Side-chain replacements in a minibinder against a predicted transcriptional regulator

How does a small protein grip a surface where charged and oily side chains lie side by side? The target, a predicted transcriptional regulator, offers a mostly helical site where arginine, lysine and acidic residues mingle with isoleucine, methionine and aromatic rings. Covering nonpolar groups is generally favorable, but taking water away from their charged neighbors has a cost.

Target sequence, possibly a single domain of the protein: MSTIPDWMKDTLRSLRIKFGYSQSEAALLLGISKKTLQLWEKNSGVVSFSKMEVIEEVYNTPRDYIFFGDESAFSEIMKRRVI

Starting binder, 94 residues: MSRIEKLIKEIQKIAEGRELRIFIVPKPINRYSLTFQLFVPEKELKKYKKLIEKQIKKYGIELKELEGFGEMIAGMLKLSKKEFEEAKEFLEKQ

Co-folded model of the target and the binder:
């Protein structure tokens, strides 16, 4: 279990945008289809452990700092965070 | 001031009192980008997204992506090499 609070993490979508990749570009780098990436960005809870390693490498971000789950769940977590 | 410098200042002004993160990211596939994350309450996302989009269009900078989700607006601007260097220098001086 990560000790990083979920509201402090980045989603797959926010990481992709942060590093300046289009969905097509990120999909190519991750070795998946654009459609698969779109599905993952909506719900990254389906991402396998082997693919998490590739994500860490492509986005230069340890998995403890990445939110894996339904993107709508992350949105609800962010609403409740203490600023 | 260049167009990109003016745009950065306008985005910073829009974000006054909010958390704004700006990144200068040279892509490994030979594109220059400025990206940012602006944190605002979810009920204000549409308002801030609209304000930012208006300024991007005003200064003629290419908007590749502008997404709002949760309490974040994430944006990606495609820059020419010249615009990238201008933005980099401007941000480093701050």
């Amino acid at each position: 279990m990560s000790t990083i609070p979920d509201w402090m993490k980045d989603t797959l979508r926010s990481l992709r945008i942060k590093f300046g990749y289009s969905q097509s570009e990120a999909a190519l780098l991750l070795g998946i289809s654009k459609k698969t990436l779109q599905l993952w960005e909506k719900n990254s809870g389906v991402v396998s452990f082997s693919k998490m390693e590739v994500i860490e490498e492509v986005y230069n971000t340890p998995r403890d700092y990445i939110f894996f789950g339904d993107e709508s769940a992350f949105s609800e977590i962010m609403k409740r965070r203490v600023i | 001031m260049s167009r990109i410098e003016k745009l950065i200042k306008e985005i910073q002004k829009i974000a006054e009192g909010r958390e704004l993160r700006i990144f200068i990211v040279p892509k490994p596939i030979n594109r220059y980008s400025l990206t940012f994350q602006l944190f605002v309450p979810e009920k204000e996302l549409k308002k801030y997204k609209k304000l930012i989009e208006k300024q991007i269009k005003k200064y003629g900078i290419e908007l590749k992506e502008l997404e709002g989700f949760g309490e974040m607006i994430a944006g990606m601007l495609k820059l020419s090499k010249k615009e990238f260097e201008e933005a980099k220098e401007f941000l480093e001086k701050q």

All structures and binding effects described here come from computation, not from experiment. Each variant is built on the template, meaning the best design so far, and the template changes only when a variant improves on it.

1. E65D shortens Glu65, on binder strand 3, which forms a salt bridge with target Arg16 and rests against Ile17. Carrying E65D, the binder is predicted to bind far worse than the template. No reliable bound arrangement emerges. Since aspartate keeps the charge, the reach of glutamate probably matters.

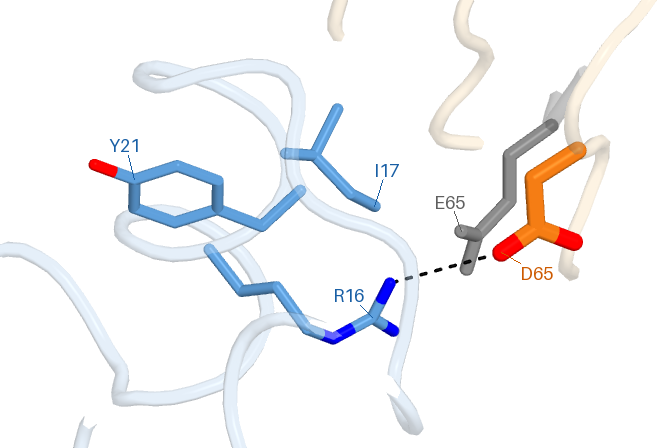
E65D is shown near target Arg16, Ile17 and Tyr21, with the old side chain gray, the new one orange and target residues blue. Here and below, any dashes link polar atoms that lie close in one sampled model; the text counts only contacts that most of the models share.

2. S33V places valine on binder strand 2, where Ser33 only grazes target Gly20. In the modelled complex, this change greatly enhances affinity, and the variant becomes the template. Valine also just grazes Gly20, but binder Glu67 gains salt bridges to target Arg13 and Arg16, and binder Arg31 settles against target Tyr21. A backbone hydrogen bond from binder Gly70 to target Ser75 is lost. Valine suits β-strands, so it may act indirectly by steadying the sheet.

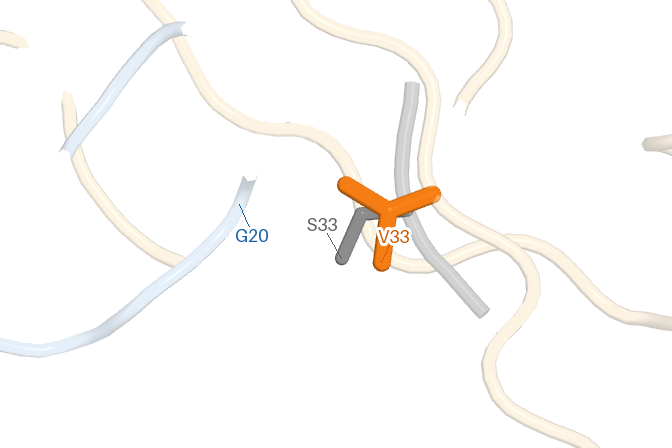
S33V is shown beside target Gly20.

3. V25T swaps a methyl for a hydroxyl in Val25, on binder strand 1, which lies against target Phe19. Predicted affinity is greatly diminished relative to the template. Threonine keeps no stable target contact, and binder Glu67 loses both salt bridges. The two side chains are similar in shape, which suggests that the target's ring needs a nonpolar neighbor.

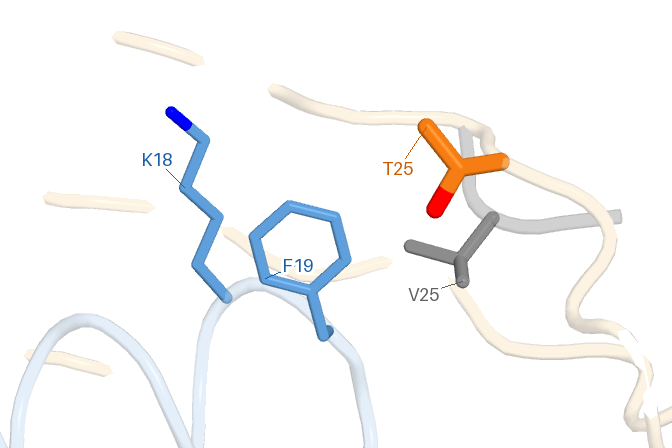
V25T is shown with target Lys18 and Phe19.

4. F23H+E71I replaces binder Phe23, on strand 1 against target Lys18, and binder Glu71, in a loop against target Met78 and Lys79. Applied to the template, the pair is computed to disfavor binding strongly. Histidine still meets Lys18, and isoleucine extends its contacts to target Ser75 and Ile83. However, the binder shifts, losing its hydrogen bond to target Asp10 and its salt bridge to Arg13. These losses may outweigh the added packing, though neither replacement can be blamed alone.

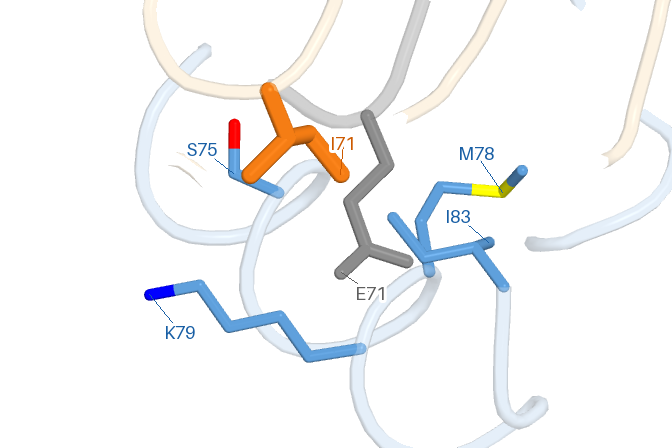
E71I is shown among target Ser75, Met78, Lys79 and Ile83.

5. F69M removes the ring of Phe69, on binder strand 3, which touches target Arg13, Ser14, Ile17 and Glu71. With this replacement, the binder is expected to bind much more weakly than the template. Methionine reaches only Arg13 and Ser14, and the salt bridges of binder Glu67 disappear. A flexible chain probably covers this patch less well than a broad, rigid ring.

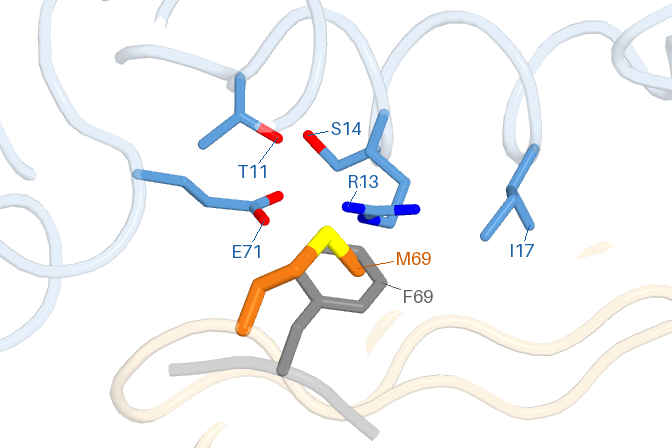
F69M is shown with target Arg13, Ser14, Ile17 and Glu71.

6. E65R reverses the charge of binder Glu65, the partner of target Arg16 and Ile17. The variant sharply reduces the computed affinity of the complex. Its placement on the target is uncertain, but repulsion between the new arginine and Arg16 is a plausible cause.

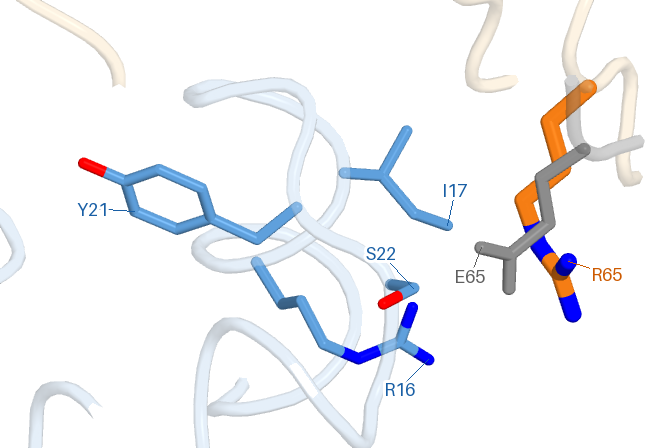
E65R is shown near target Arg16, Ile17, Tyr21 and Ser22.

7. K64R+M76F alters binder Lys64, on strand 3 with no lasting target contact, and binder Met76, on strand 4 against target Ile17, Gly20 and Tyr21. Predicted affinity falls far below that of the template. The model yields no dependable complex. Phenylalanine may fit poorly where methionine can bend, but the two effects cannot be separated.

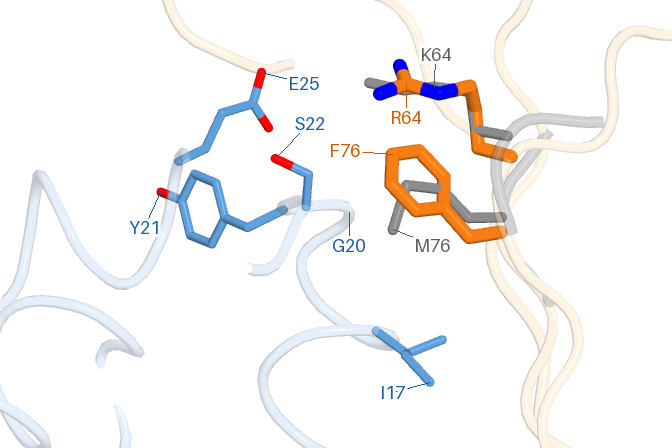
K64R+M76F is shown with target Ile17, Gly20, Tyr21, Ser22 and Glu25.

8. E42W puts tryptophan on binder helix 2, where Glu42 lies along target Lys79 and forms a salt bridge with it. On the template, this replacement is predicted to disfavor binding. Tryptophan still touches Lys79 but cannot pair with its charge, and binder Arg31 loses its contacts with target Gly20 and Tyr21. The larger surface apparently does not repay these losses.

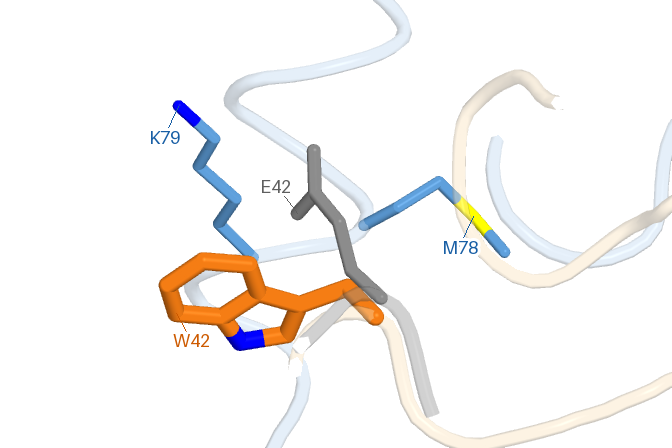
E42W is shown by target Met78 and Lys79, with the old binder overlaid on the new pose.

9. R31K+Q37L changes two polar binder residues. Arg31, in a loop, forms a salt bridge with target Glu25, touches Tyr21 and hydrogen-bonds to the Gly20 backbone, while Gln37, on strand 2, hydrogen-bonds to target Asp10. Carrying both replacements, the binder is modelled to bind far worse than the template. Lysine holds no steady contact, whereas leucine finds target Ser14 and Ile17. Losing arginine's several interactions is a likely cost, although leucine may contribute.

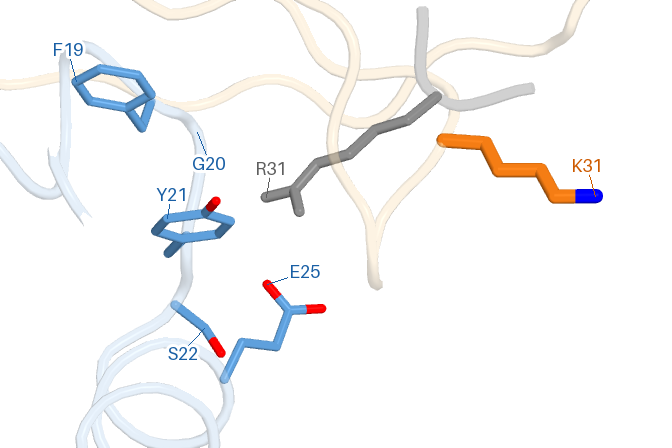
R31K is shown near target Gly20, Tyr21 and Glu25.

10. A74S adds a hydroxyl to Ala74, on binder strand 4, which sits against target Ile17. For the modelled complex, this is a strongly affinity-reducing change. No trustworthy binding geometry is found. A hydroxyl pressed against isoleucine would probably give up water without gaining a hydrogen bond.

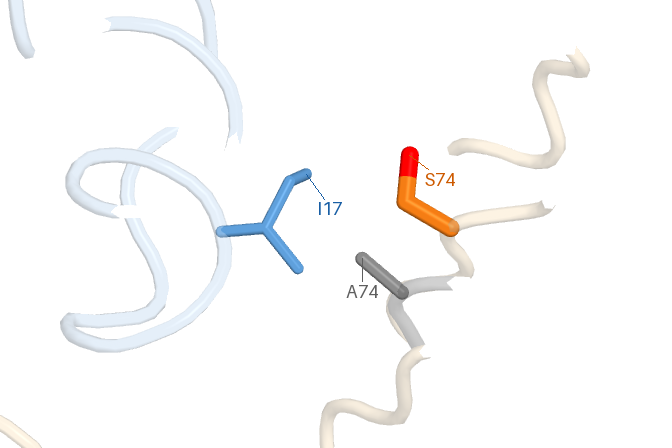
A74S is shown beside target Ile17.

11. F23D introduces an acid where binder Phe23 leans on target Lys18. Computed affinity is much diminished versus the template. The binder cannot be placed with confidence, so there is no evidence of a new salt bridge. Lysine has a long hydrocarbon stem, and covering it may matter more here than matching its charge.

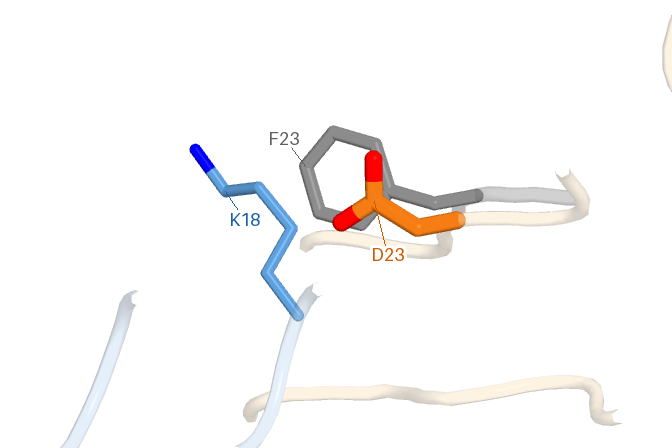
F23D is shown beside target Lys18.

12. F23E puts a longer acid in place of the same binder ring, next to target Lys18. Applied to the template, it heavily disfavors predicted binding. Again no clear bound arrangement appears. Extra reach does not help, which supports the inference that this contact is mainly nonpolar.

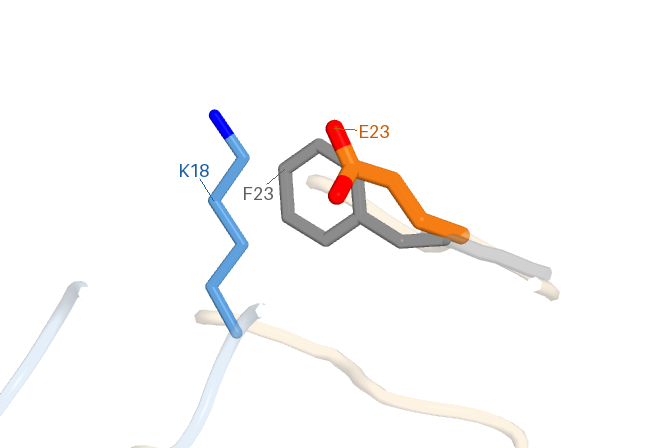
F23E is shown by target Lys18, with the variant overlaid on the earlier design's pose.

13. E65V+E67M makes two acids on binder strand 3 nonpolar. Both touch target Ile17 and pair with Arg16, and binder Glu67 also pairs with target Arg13. With these replacements, the binder is expected to bind far less well than the template. Its position on the target is unresolved. Leaving the arginines without these partners probably costs more than any nonpolar contact returns.

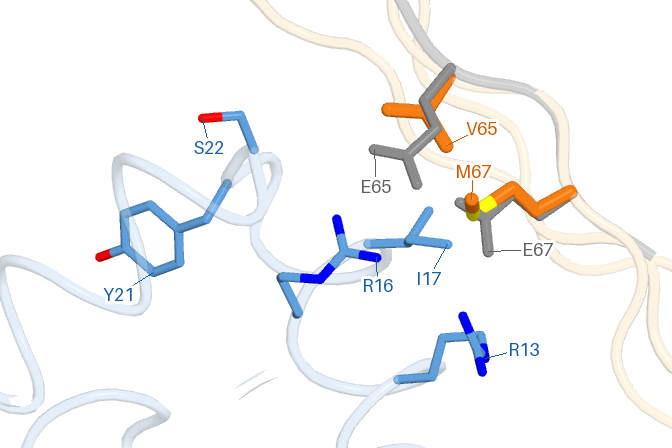
E65V+E67M is shown near target Arg13, Arg16 and Ile17, with the variant overlaid on the earlier design's pose.

14. A74Y exchanges the methyl of binder Ala74, against target Ile17, for a large aromatic side chain. This variant greatly lowers modelled affinity. No convincing complex forms, perhaps because tyrosine crowds a place where the two proteins approach closely.

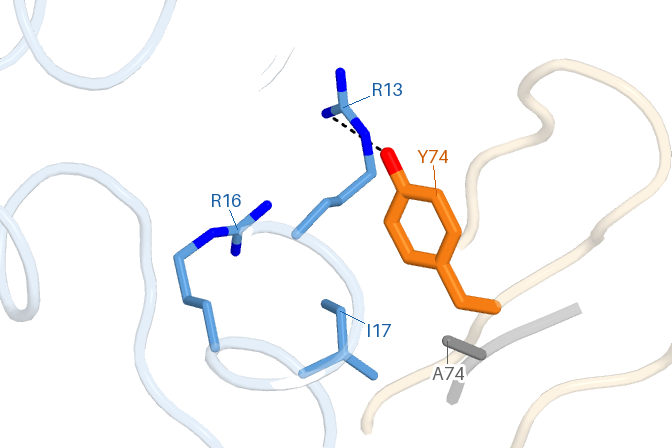
A74Y is shown with target Arg13, Arg16 and Ile17.

15. Q37H replaces binder Gln37, the strand 2 residue hydrogen-bonded to target Asp10. Predicted affinity is improved over the template, and the replacement is carried forward. Histidine instead lies against target Ser14 and hydrogen-bonds to its backbone. Its ring seems to suit this spot by combining packing with a polar bond, which the earlier leucine could not do.

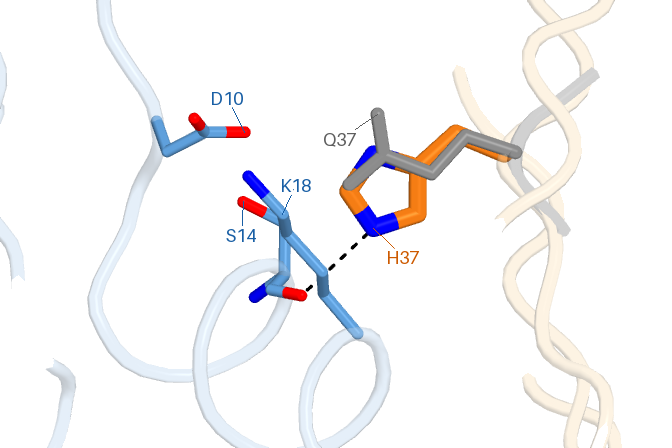
Q37H is shown with target Asp10, Ser14 and Lys18.

16. R18Y changes Arg18, a binder loop residue with no persistent target contact. The replacement is computed to be roughly neutral for binding, so the template stays as it is. Tyrosine does not engage the target either, which probably explains the indifference.

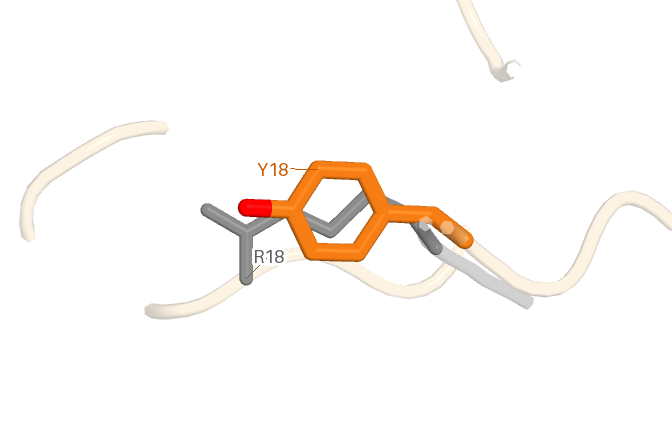
R18Y is shown with no target residue close enough to draw.

17. R18Y+G70A combines that same replacement with one at binder Gly70, a loop residue that only brushes target Ser75. Carrying the pair, the binder is predicted to bind better than the template, and both replacements are kept. Alanine nestles against target Phe74 and Ser75, while tyrosine remains out of contact. Because R18Y alone is neutral, the added methyl is the likely source of the gain.

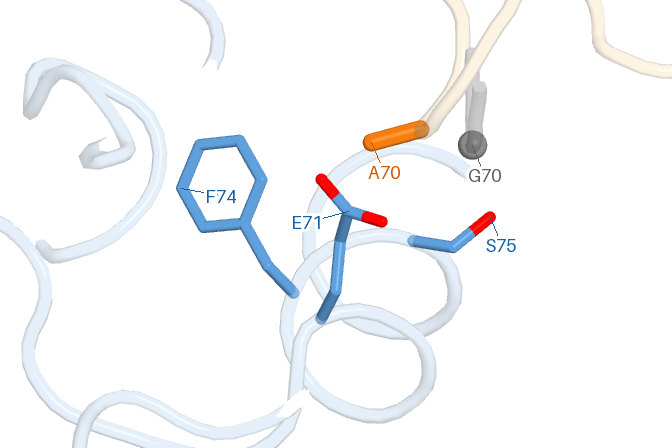
G70A is shown with target Glu71, Phe74 and Ser75.

18. F23N puts a small, neutral amide where binder Phe23 covers target Lys18. In the computed complex, this change reduces affinity. Asparagine scarcely reaches the lysine, and although binder His37 gains contacts with target Ser14, Ile17 and Lys18, these apparently cannot make up for the missing ring.

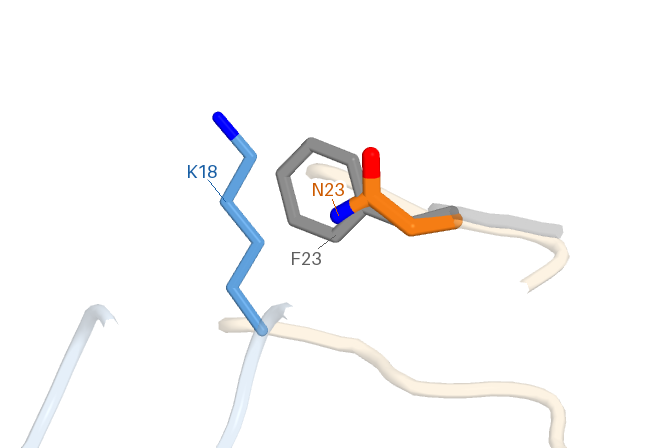
F23N is shown beside target Lys18.

19. F69S+A74Y shrinks binder Phe69, now against target Arg13, Ser14 and Glu71, and enlarges binder Ala74, against target Ile17. Predicted affinity is far lower than the template's. Serine hydrogen-bonds to target Glu71, and tyrosine covers Arg13, Ser14 and Ile17, but binder Thr35, Glu42 and Glu67 lose packing contacts. Removing one ring may make room for the other without reproducing the original fit.

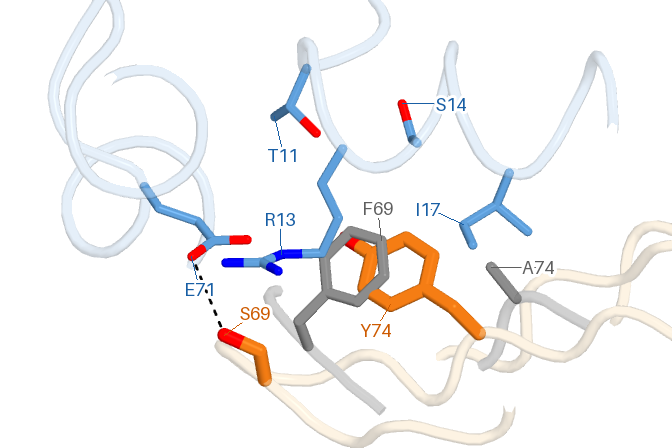
F69S+A74Y is shown with target Arg13, Ser14, Ile17 and Glu71.

The best design overall is variant 17, which carries R18Y+S33V+Q37H+G70A. It is predicted to bind far better than the starting binder, and its interface is modelled with confidence.

Final sequence: MSRIEKLIKEIQKIAEGYELRIFIVPKPINRYVLTFHLFVPEKELKKYKKLIEKQIKKYGIELKELEGFAEMIAGMLKLSKKEFEEAKEFLEKQ

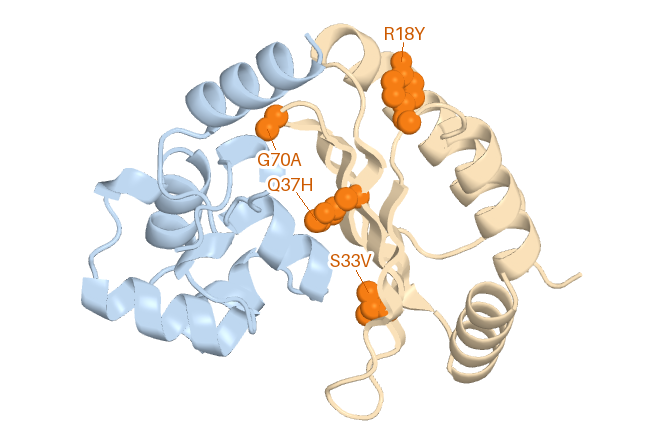
The whole final complex is shown with the target pale blue, the binder pale orange and the side chains that differ from the start as orange spheres.

The predictions favor a binder that surrounds target Ile17 with close packing while pairing the nearby charges. On the binder, that means a small, nonpolar Ala74, a broad ring at Phe69, and Glu65 and Glu67 facing the target's arginines, with the full length of glutamate at position 65. Binder Glu42 suits target Lys79, whereas target Lys18 is better served by the ring of binder Phe23, and target Phe19 by the nonpolar binder Val25. Binder Arg31 and Met76 also look worth keeping, although, like Glu67, they are tested only in paired replacements.

The predicted gains come from modest changes to the binder: a strand-favoring valine at 33, a histidine that both packs and hydrogen-bonds at 37, and an alanine at 70. The predictions argue against acids or small polar residues at 23, a hydroxyl at 25, polarity or bulk at 74, removing the ring at 69, and giving up established salt bridges for more hydrophobic surface.